The target is Molybdopterin, a protein from Erysipelotrichaceae bacterium.

Target sequence: MNKQVICIVCPKGCKVTVSKQDGVYTTTGNACIRGNVYGIQEATEPKRVLTTTVKINGASIPRCPVVSSAPILKDDLFKVISLLEAVELTAPVHINQVICANVLGSGIDMIAAKTMEKKHDL

Starting minibinder sequence: SFDKYQRYALLFIIELMEFKNSGKSSDKALQKVASMIQFFEKRAKENDDAQIFVYQIKKHLDWFGKDNGFDFLKFLEQ

Predicted starting complex, target first:
């Protein structure tokens, strides 16, 4: 198994090749131990900030943008999106409002990325 | 990066839905969405991060279409 990742720990941006042989991970292309550690983690347990929408009633558009409070395990992204399909909000919603707390027991929240006003509000 | 492209595409789709709700939709706006999806589908062949992004865009278009009686996914397959 070989996987290439770009290390983001420092401005060098090393192209790190991560290999697994007999249960042992090794790296090449990294200039330092931090690139070795980052490369192995990115190859084995990548994480991503999730941005998506949830259904909202009473706003000018029917979807409210939401973002994760921290990077979520990449393997969990589809599961979190599926959980959010059941969420319905009612305007108003305020930026940074917690929409879904502690998704999948991760300690990570989905929060509103934009304030959503009531439509026809004066 | 992944989160930047995801955010831009979702915001673009939300803005298109806003435009359509105002009654000012056009084939050019729908073709821009199609071009964006094709751009990211091409990248998905080389980058599995783009796959979740394409999935989310198509899912959001499906939801918007059901709410407004328009099949965006069928339109995009043309």
């Amino acid at each position: 198994m070989n996987k290439q990742v770009i290390c983001i720990v420092c401005p060098k941006g090393c192209k790190v090749t991560v290999s697994k042989q007999d249960g042992v991970y090794t790296t090449t292309g990294n200039a330092c131990i931090r690139g070795n550690v980052y490369g192995i983690q990115e190859a084995t347990e990548p994480k991503r900030v999730l941005t998506t929408t949830v259904k909202i009633n009473g706003a000018s558009i029917p979807r409210c943008p939401v973002v994760s409070s921290a990077p979520i395990l990449k393997d969990d992204l589809f599961k979190v999106i599926s959980l959010l399909e059941a969420v319905e909000l009612t305007a108003p919603v305020h930026i940074n409002q917690v929409i879904c707390a502690n998704v999948l027991g991760s300690g990570i929240d989905m929060i509103a990325a934009k304030t959503m006003e009531k439509k026809h509000d004066l | 990066s992944f989160d930047k492209y995801q955010r831009y595409a979702l915001l673009f789709i939300i803005e298109l839905m806003e435009f359509k709700n105002s009654g000012k939709s056009s084939d050019k706006a729908l073709q821009k969405v199609a071009s964006m999806i094709q751009f990211f589908e091409k990248r998905a062949k080389e980058n599995d991060d783009a796959q979740i992004f394409v999935y989310q865009i198509k899912k959001h278009l499906d939801w918007f279409g059901k709410d407004n009686g328009f099949d965006f996914l069928k339109f995009l397959e043309q």

All structures and binding outcomes here are predicted from modeled complexes, not measured.

The first variant carries the binder mutations N47D, Y55K and H60E. On helix 3, Tyr55 lies against target Phe78 and Ile81, and His60 hydrogen-bonds to target Thr53; loop residue Asn47 has no stable contact. Predicted affinity rises, and the variant becomes the baseline. In a shifted pose, Glu60 hydrogen-bonds to target Thr52 and Thr53, including the Thr53 backbone. Lys55 retains only target Phe78, and Asp47 remains free. A carboxylate plausibly suits the threonine pair, although its effect is not isolated.

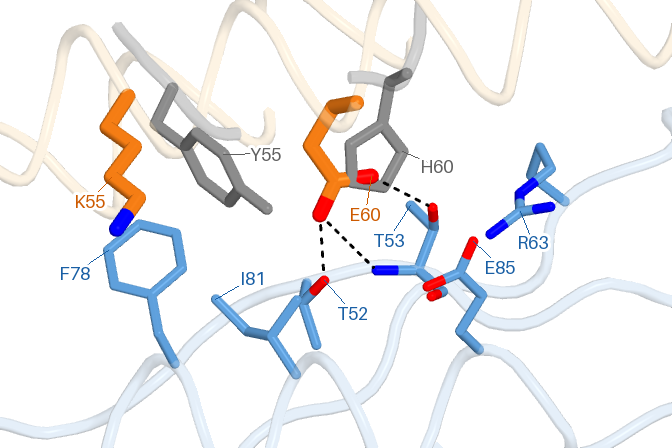
H60E and Y55K near target Thr52, Thr53, Phe78 and Ile81, with old side chains gray, new ones orange and target residues blue. Only one of the repeated predictions is pictured each time, with dashes for its possible hydrogen bonds; some don't hold up in repeat predictions, and the text doesn't count them.

The next variant combines F2L, D3R and D49K. On helix 1, Phe2 contacts target Arg48 and Leu77, and Asp3 grazes target Val49; Asp49 on helix 3 forms salt bridges with target Arg48 and Lys74. Predicted affinity falls sharply, and the baseline stands. No reliable pose emerges, but repulsion between Lys49 and the two basic target residues is a likely cause.

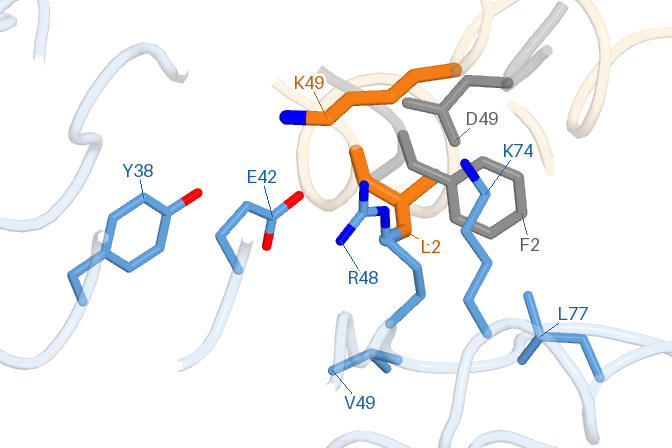
D49K and F2L with target Arg48, Lys74 and Leu77.

N68S replaces a helix 3 asparagine that brushes target Pro62. This variant is predicted to bind better and is carried forward. Ser68 has no lasting contact, so the contacts do not explain the gain.

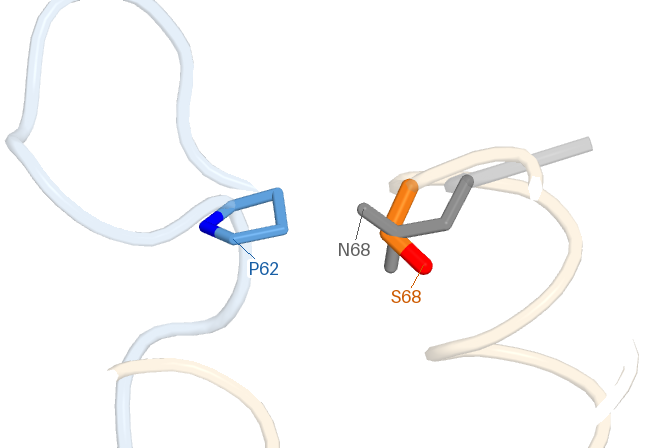
N68S with target Pro62.

K20V, R43A and Q56I follow. Lys20 on helix 1 and Arg43 on helix 2 lack stable contacts, while Gln56 on helix 3 hydrogen-bonds to the target Thr51 backbone and meets target Phe78 and Ile81. Predicted affinity is higher, and all three mutations are kept. Ile56 loses the hydrogen bond but retains both hydrophobic neighbors, which probably favor a nonpolar partner. Val20 grazes target Pro62, Ala43 stays free, and helix 1 contacts rearrange, bringing Ala9 and Ile13 against target Thr51.

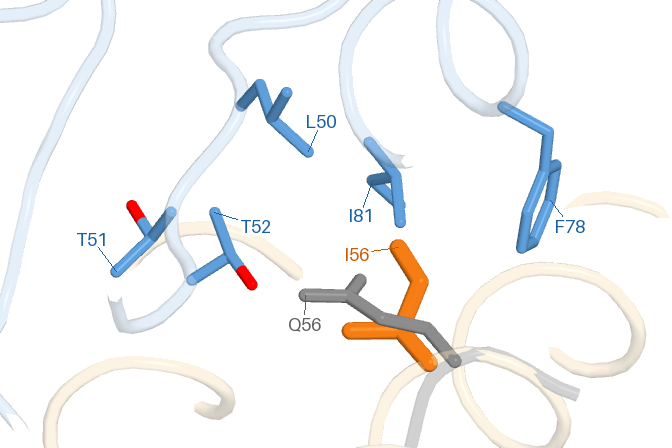
Q56I with target Thr51, Phe78 and Ile81.

Q6I, D48G and I52L alter Gln6, which contacts target Val49, and two helix 3 residues: Asp48, salt-bridged to target Lys74, and Ile52, against target Lys74 and Phe78. The variant is a poorer predicted binder and is dropped. Ile6 keeps its partner, Gly48 loses the bridge, and Leu52 additionally reaches target Leu77. Glycine may loosen the helix, or leucine may fit less well.

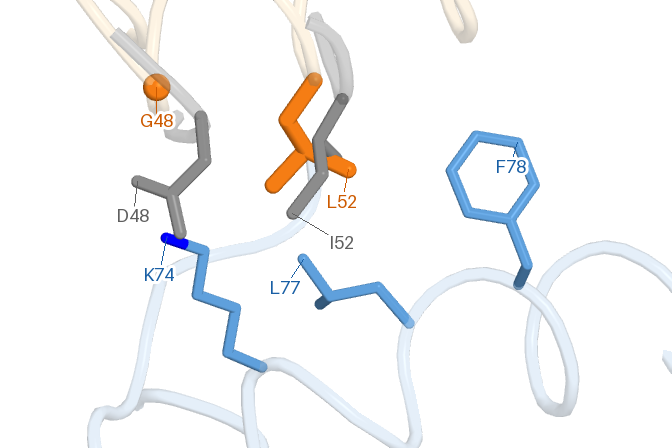
I52L and D48G with target Lys74, Leu77 and Phe78.

Another variant introduces I13V, E60A and F64Y. Ile13 on helix 1 spans target Thr51 to Thr53 and Pro65, Glu60 bonds to the threonine pair, and Phe64 on helix 3 rests on target Thr53 and Arg63. Predicted affinity is much lower. Val13 retains only target Thr53, Ala60 loses the hydrogen bonds, and Tyr64 contacts target Pro62 and Arg63. Binder Met17 also loses target Pro65, Lys114 and Met116. A weakened hold on the threonine strand probably contributes.

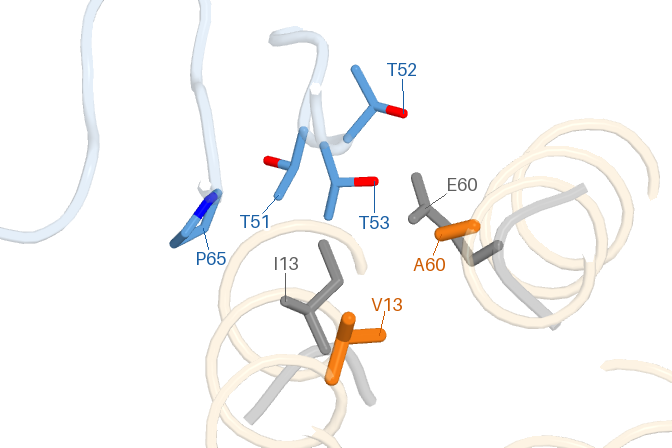
I13V and E60A with target Thr51, Thr52, Thr53 and Pro65.

S1D, L11E, N21G and W63D come together. Ser1 and Leu11 have no steady partners, Asn21 on helix 1 meets target Ile61, and Trp63 on helix 3 covers target Arg63, Ile81 and Glu85. Predicted affinity is essentially unchanged, and the baseline stays. Gly21 only skims its partner, Asp63 forms a salt bridge with target Arg63, and binder Lys59 trades its bridge to target Glu85 for hydrogen bonds to the threonine strand. Gains and losses may cancel.

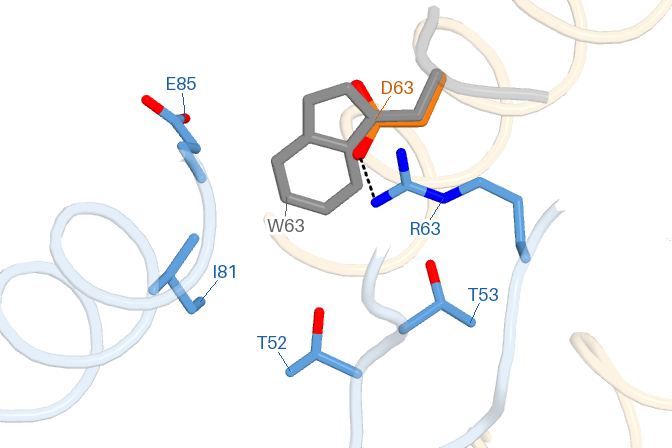
W63D with target Arg63, Ile81 and Glu85.

F2Y alone changes Phe2, which has no stable contact in the current baseline. The variant is predicted to bind about equally well and is not retained. Tyr2 reaches target Arg48, a contact that apparently adds little by itself.

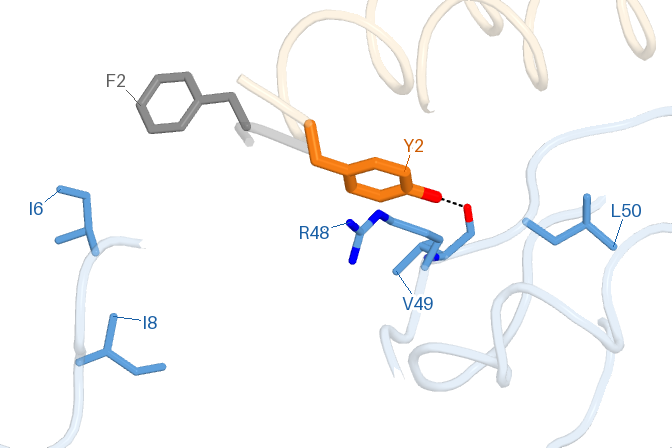
F2Y with target Arg48, Val49 and Leu50.

F2L, D48Y and K59I replace the free Phe2 and two salt-bridging residues: Asp48, paired with target Lys74, and Lys59 on helix 3, paired with target Glu85 beside Phe78 and Ile81. Predicted affinity holds level, leaving the baseline in place. Leu2 is free, Tyr48 leans on target Lys74, and Ile59 keeps both hydrophobic contacts. The two bridges seem replaceable by packing.

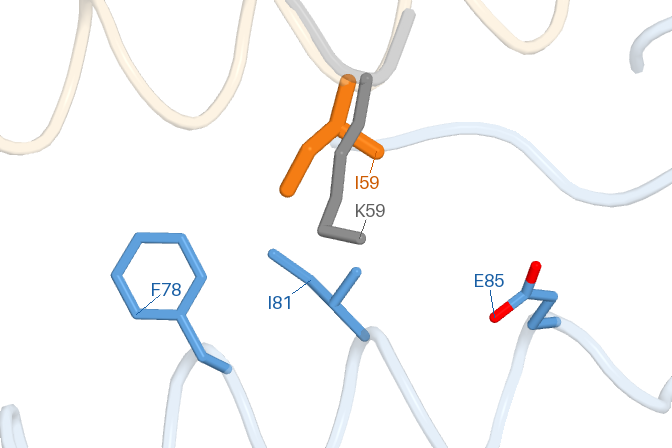
K59I with target Phe78, Ile81 and Glu85.

K66R exchanges a helix 3 lysine that has no persistent contact. Predicted affinity is similar, and the mutation is set aside. Arg66 lies near the like-charged target Arg63, evidently at little cost.

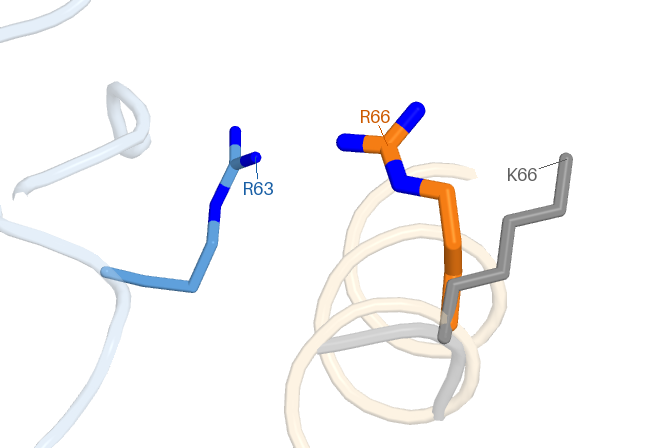
K66R with target Arg63.

L10V shortens a helix 1 leucine that only grazes target Thr51. The result is a comparable predicted binder, so Leu10 stays. Val10 sits against that threonine and binder Gln6 hydrogen-bonds to it, but the added contacts bring no clear benefit.

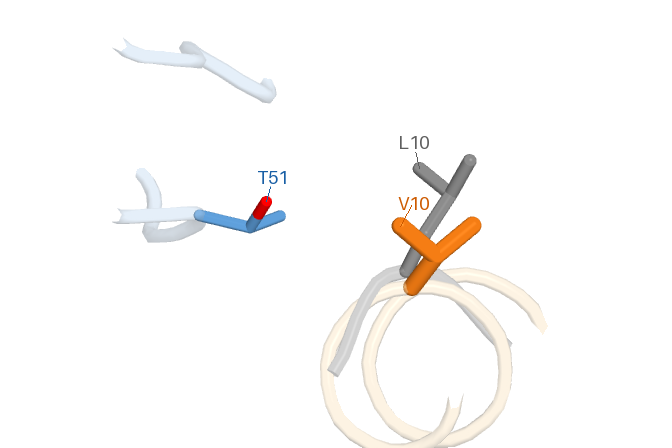
L10V with target Thr51.

N21E, I52F and E60I change Asn21 at target Ile61, Ile52 at target Lys74 and Phe78, and Glu60 at target Thr52 and Thr53. Predicted affinity falls. Glu21 keeps its partner and Phe52 adds target Leu77, but Ile60 merely skims the threonines, and binder Phe64 loses target Thr53. Removing the glutamate's hydrogen bonds is a likely cause, consistent with the E60A variant.

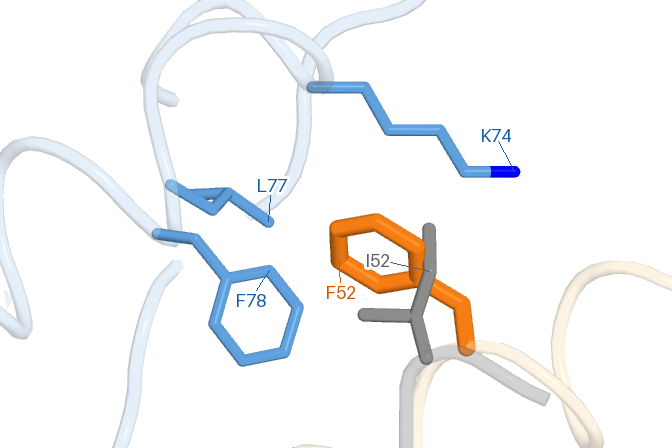
I52F with target Lys74, Leu77 and Phe78.

M17W, K55R and F64M are applied next. Met17 on helix 1 nestles among target Ile61, Pro65, Lys114 and Met116; Lys55 contacts target Phe78, and Phe64 contacts target Thr53 and Arg63. The variant is predicted to bind far worse. Trp17 reaches only target Ile61 and Pro62, Met64 scarcely meets target Arg63, and Arg55 keeps its partner. Binder Ala9 and Ile13 lose threonine contacts, suggesting that the bulky indole displaces helix 1.

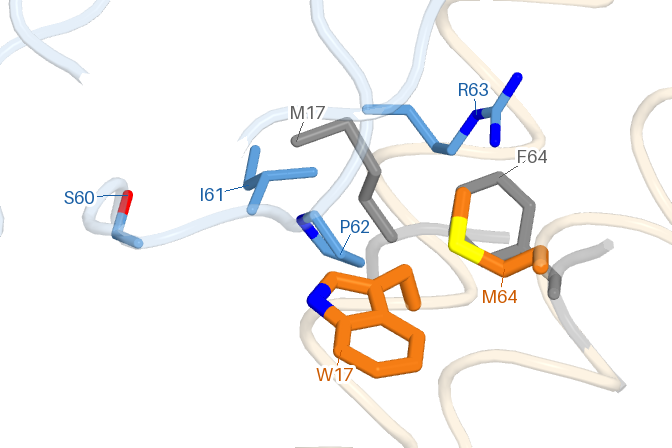
M17W and F64M near target Ile61, Pro62 and Arg63, with the old binder laid onto the new pose.

L10M, M17W and I52T alter Leu10 near target Thr51, Met17 in the site around target Pro65, and Ile52 at target Lys74 and Phe78. Predicted affinity is lower. Met10 engages target Thr51 and Pro65, but Trp17 keeps only target Ile61, and Thr52 only target Phe78. Binder Ile13 again loses target Thr51 and Thr52, which supports a poor fit for tryptophan without isolating it.

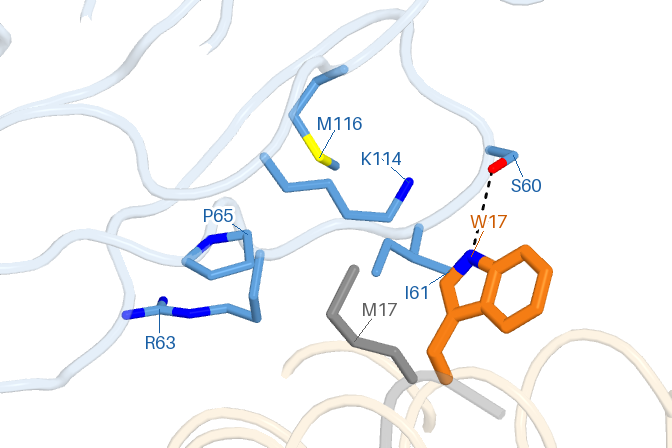
M17W with target Ile61, Pro65, Lys114 and Met116.

I13L, D49Q and K59W affect Ile13 on the target's threonine strand, Asp49 bridging target Arg48 and Lys74, and Lys59 at target Phe78, Ile81 and Glu85. Predicted affinity falls steeply. The binder cannot be placed with confidence, so the cause is uncertain, though the D49K variant also lacks both this carboxylate and a reliable pose.

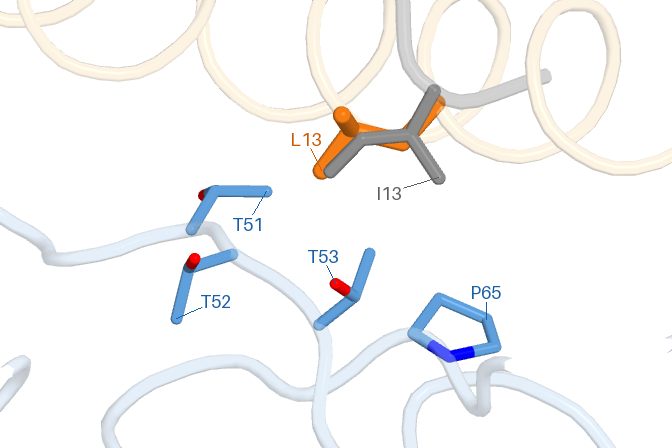
I13L with target Thr51, Thr52, Thr53 and Pro65.

F2L, Q6R and L10A all lie on helix 1, where Phe2 is free, Gln6 contacts target Val49 and Leu10 brushes target Thr51. Predicted affinity barely moves, and the baseline is retained. Arg6 and Ala10 preserve those contacts, while Leu2 grazes target Glu42. These positions appear tolerant.

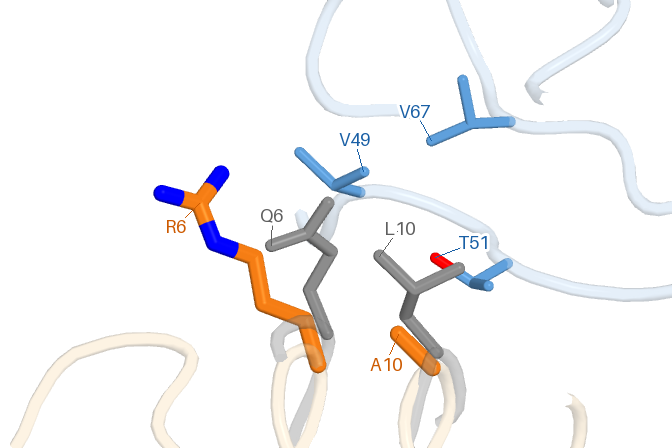
Q6R and L10A with target Val49, Thr51 and Val67.

F2Y, A9L, W63D and G65S span helices 1 and 3. Phe2 and Gly65 have no stable contacts, Ala9 meets target Thr51, and Trp63 covers target Arg63, Ile81 and Glu85. This better predicted binder becomes the baseline. Tyr2 lies against target Arg48 and Val49 and hydrogen-bonds to the latter's backbone. Leu9 keeps target Thr51, Asp63 bridges to target Arg63, and Ser65 is free. Since F2Y and the earlier W63D variant are neutral, the gain may reflect the larger Leu9, a steadier helix without Gly65, or the combination.

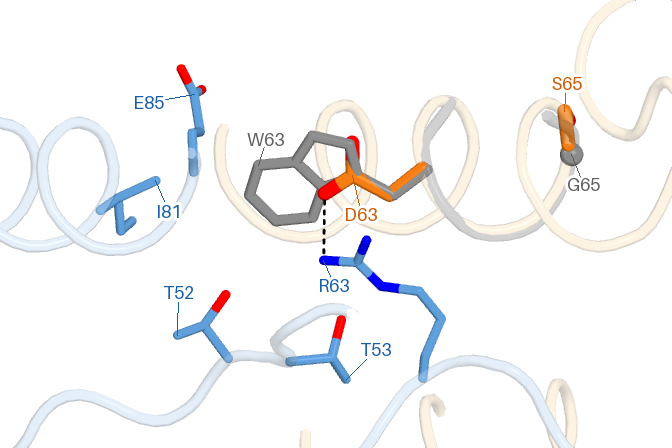
W63D and G65S with target Arg63, Ile81 and Glu85.

A34S changes a helix 2 alanine with no target partner. Predicted affinity stays about the same, and the mutation is not kept. Ser34 is likewise away from the interface, which probably explains the result.

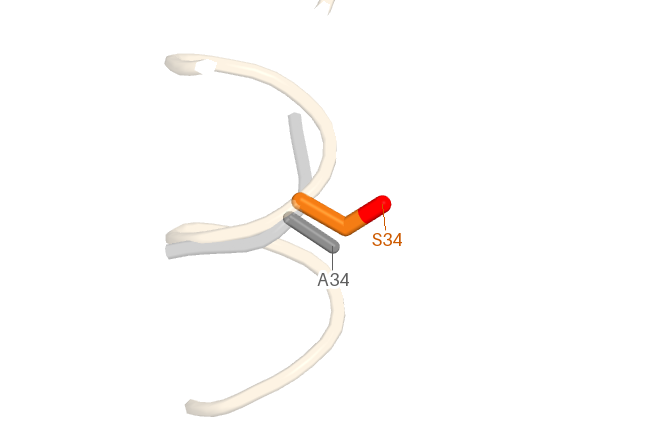
A34S, with no target residue close enough to draw.

The best design is the baseline established by F2Y, A9L, W63D and G65S, which also carries K20V, R43A, N47D, Y55K, Q56I, H60E and N68S. Its interface is modeled with confidence, and its predicted affinity is far higher than that of the starting design.

Final sequence: SYDKYQRYLLLFIIELMEFVNSGKSSDKALQKVASMIQFFEKAAKEDDDAQIFVKIIKKELDDFSKDSGFDFLKFLEQ

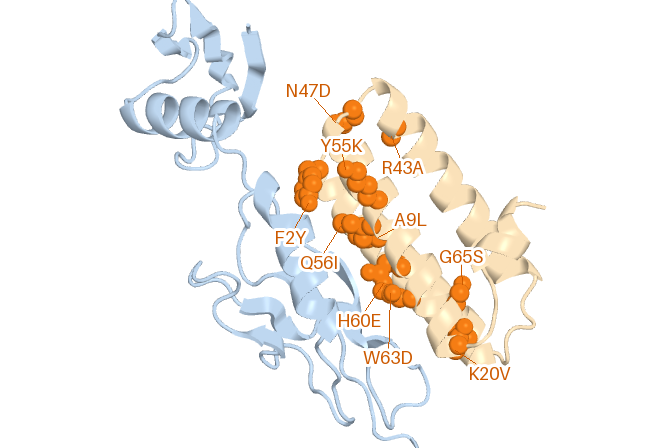
The final complex, with the target pale blue, the binder pale orange and side chains that differ from the start as orange spheres.

The predictions favor a binder that presents helices 1 and 3, with acidic side chains at specific sites. Glu60 hydrogen-bonds to target Thr52 and Thr53, Asp49 bridges target Arg48 and Lys74, and Asp63 and Asp67 pair with target Arg63. Nonpolar side chains complete the interface: Ile13 and Phe64 on the threonine strand, flexible Met17 among target Ile61, Pro65, Lys114 and Met116, and Ile52 and Ile56 at target Phe78. Tyr2 and Leu9 extend the contact along target Arg48, Val49 and Thr51, while binder positions 6, 10, 34 and 66 tolerate some change.

The predictions disfavor removing the carboxylate at binder position 49 or 60, placing tryptophan at 17, and replacing Ile13, Ile52 or Phe64, even with similar residues. Each of these cautions rests on variants with several mutations, so the individual costs remain inferred.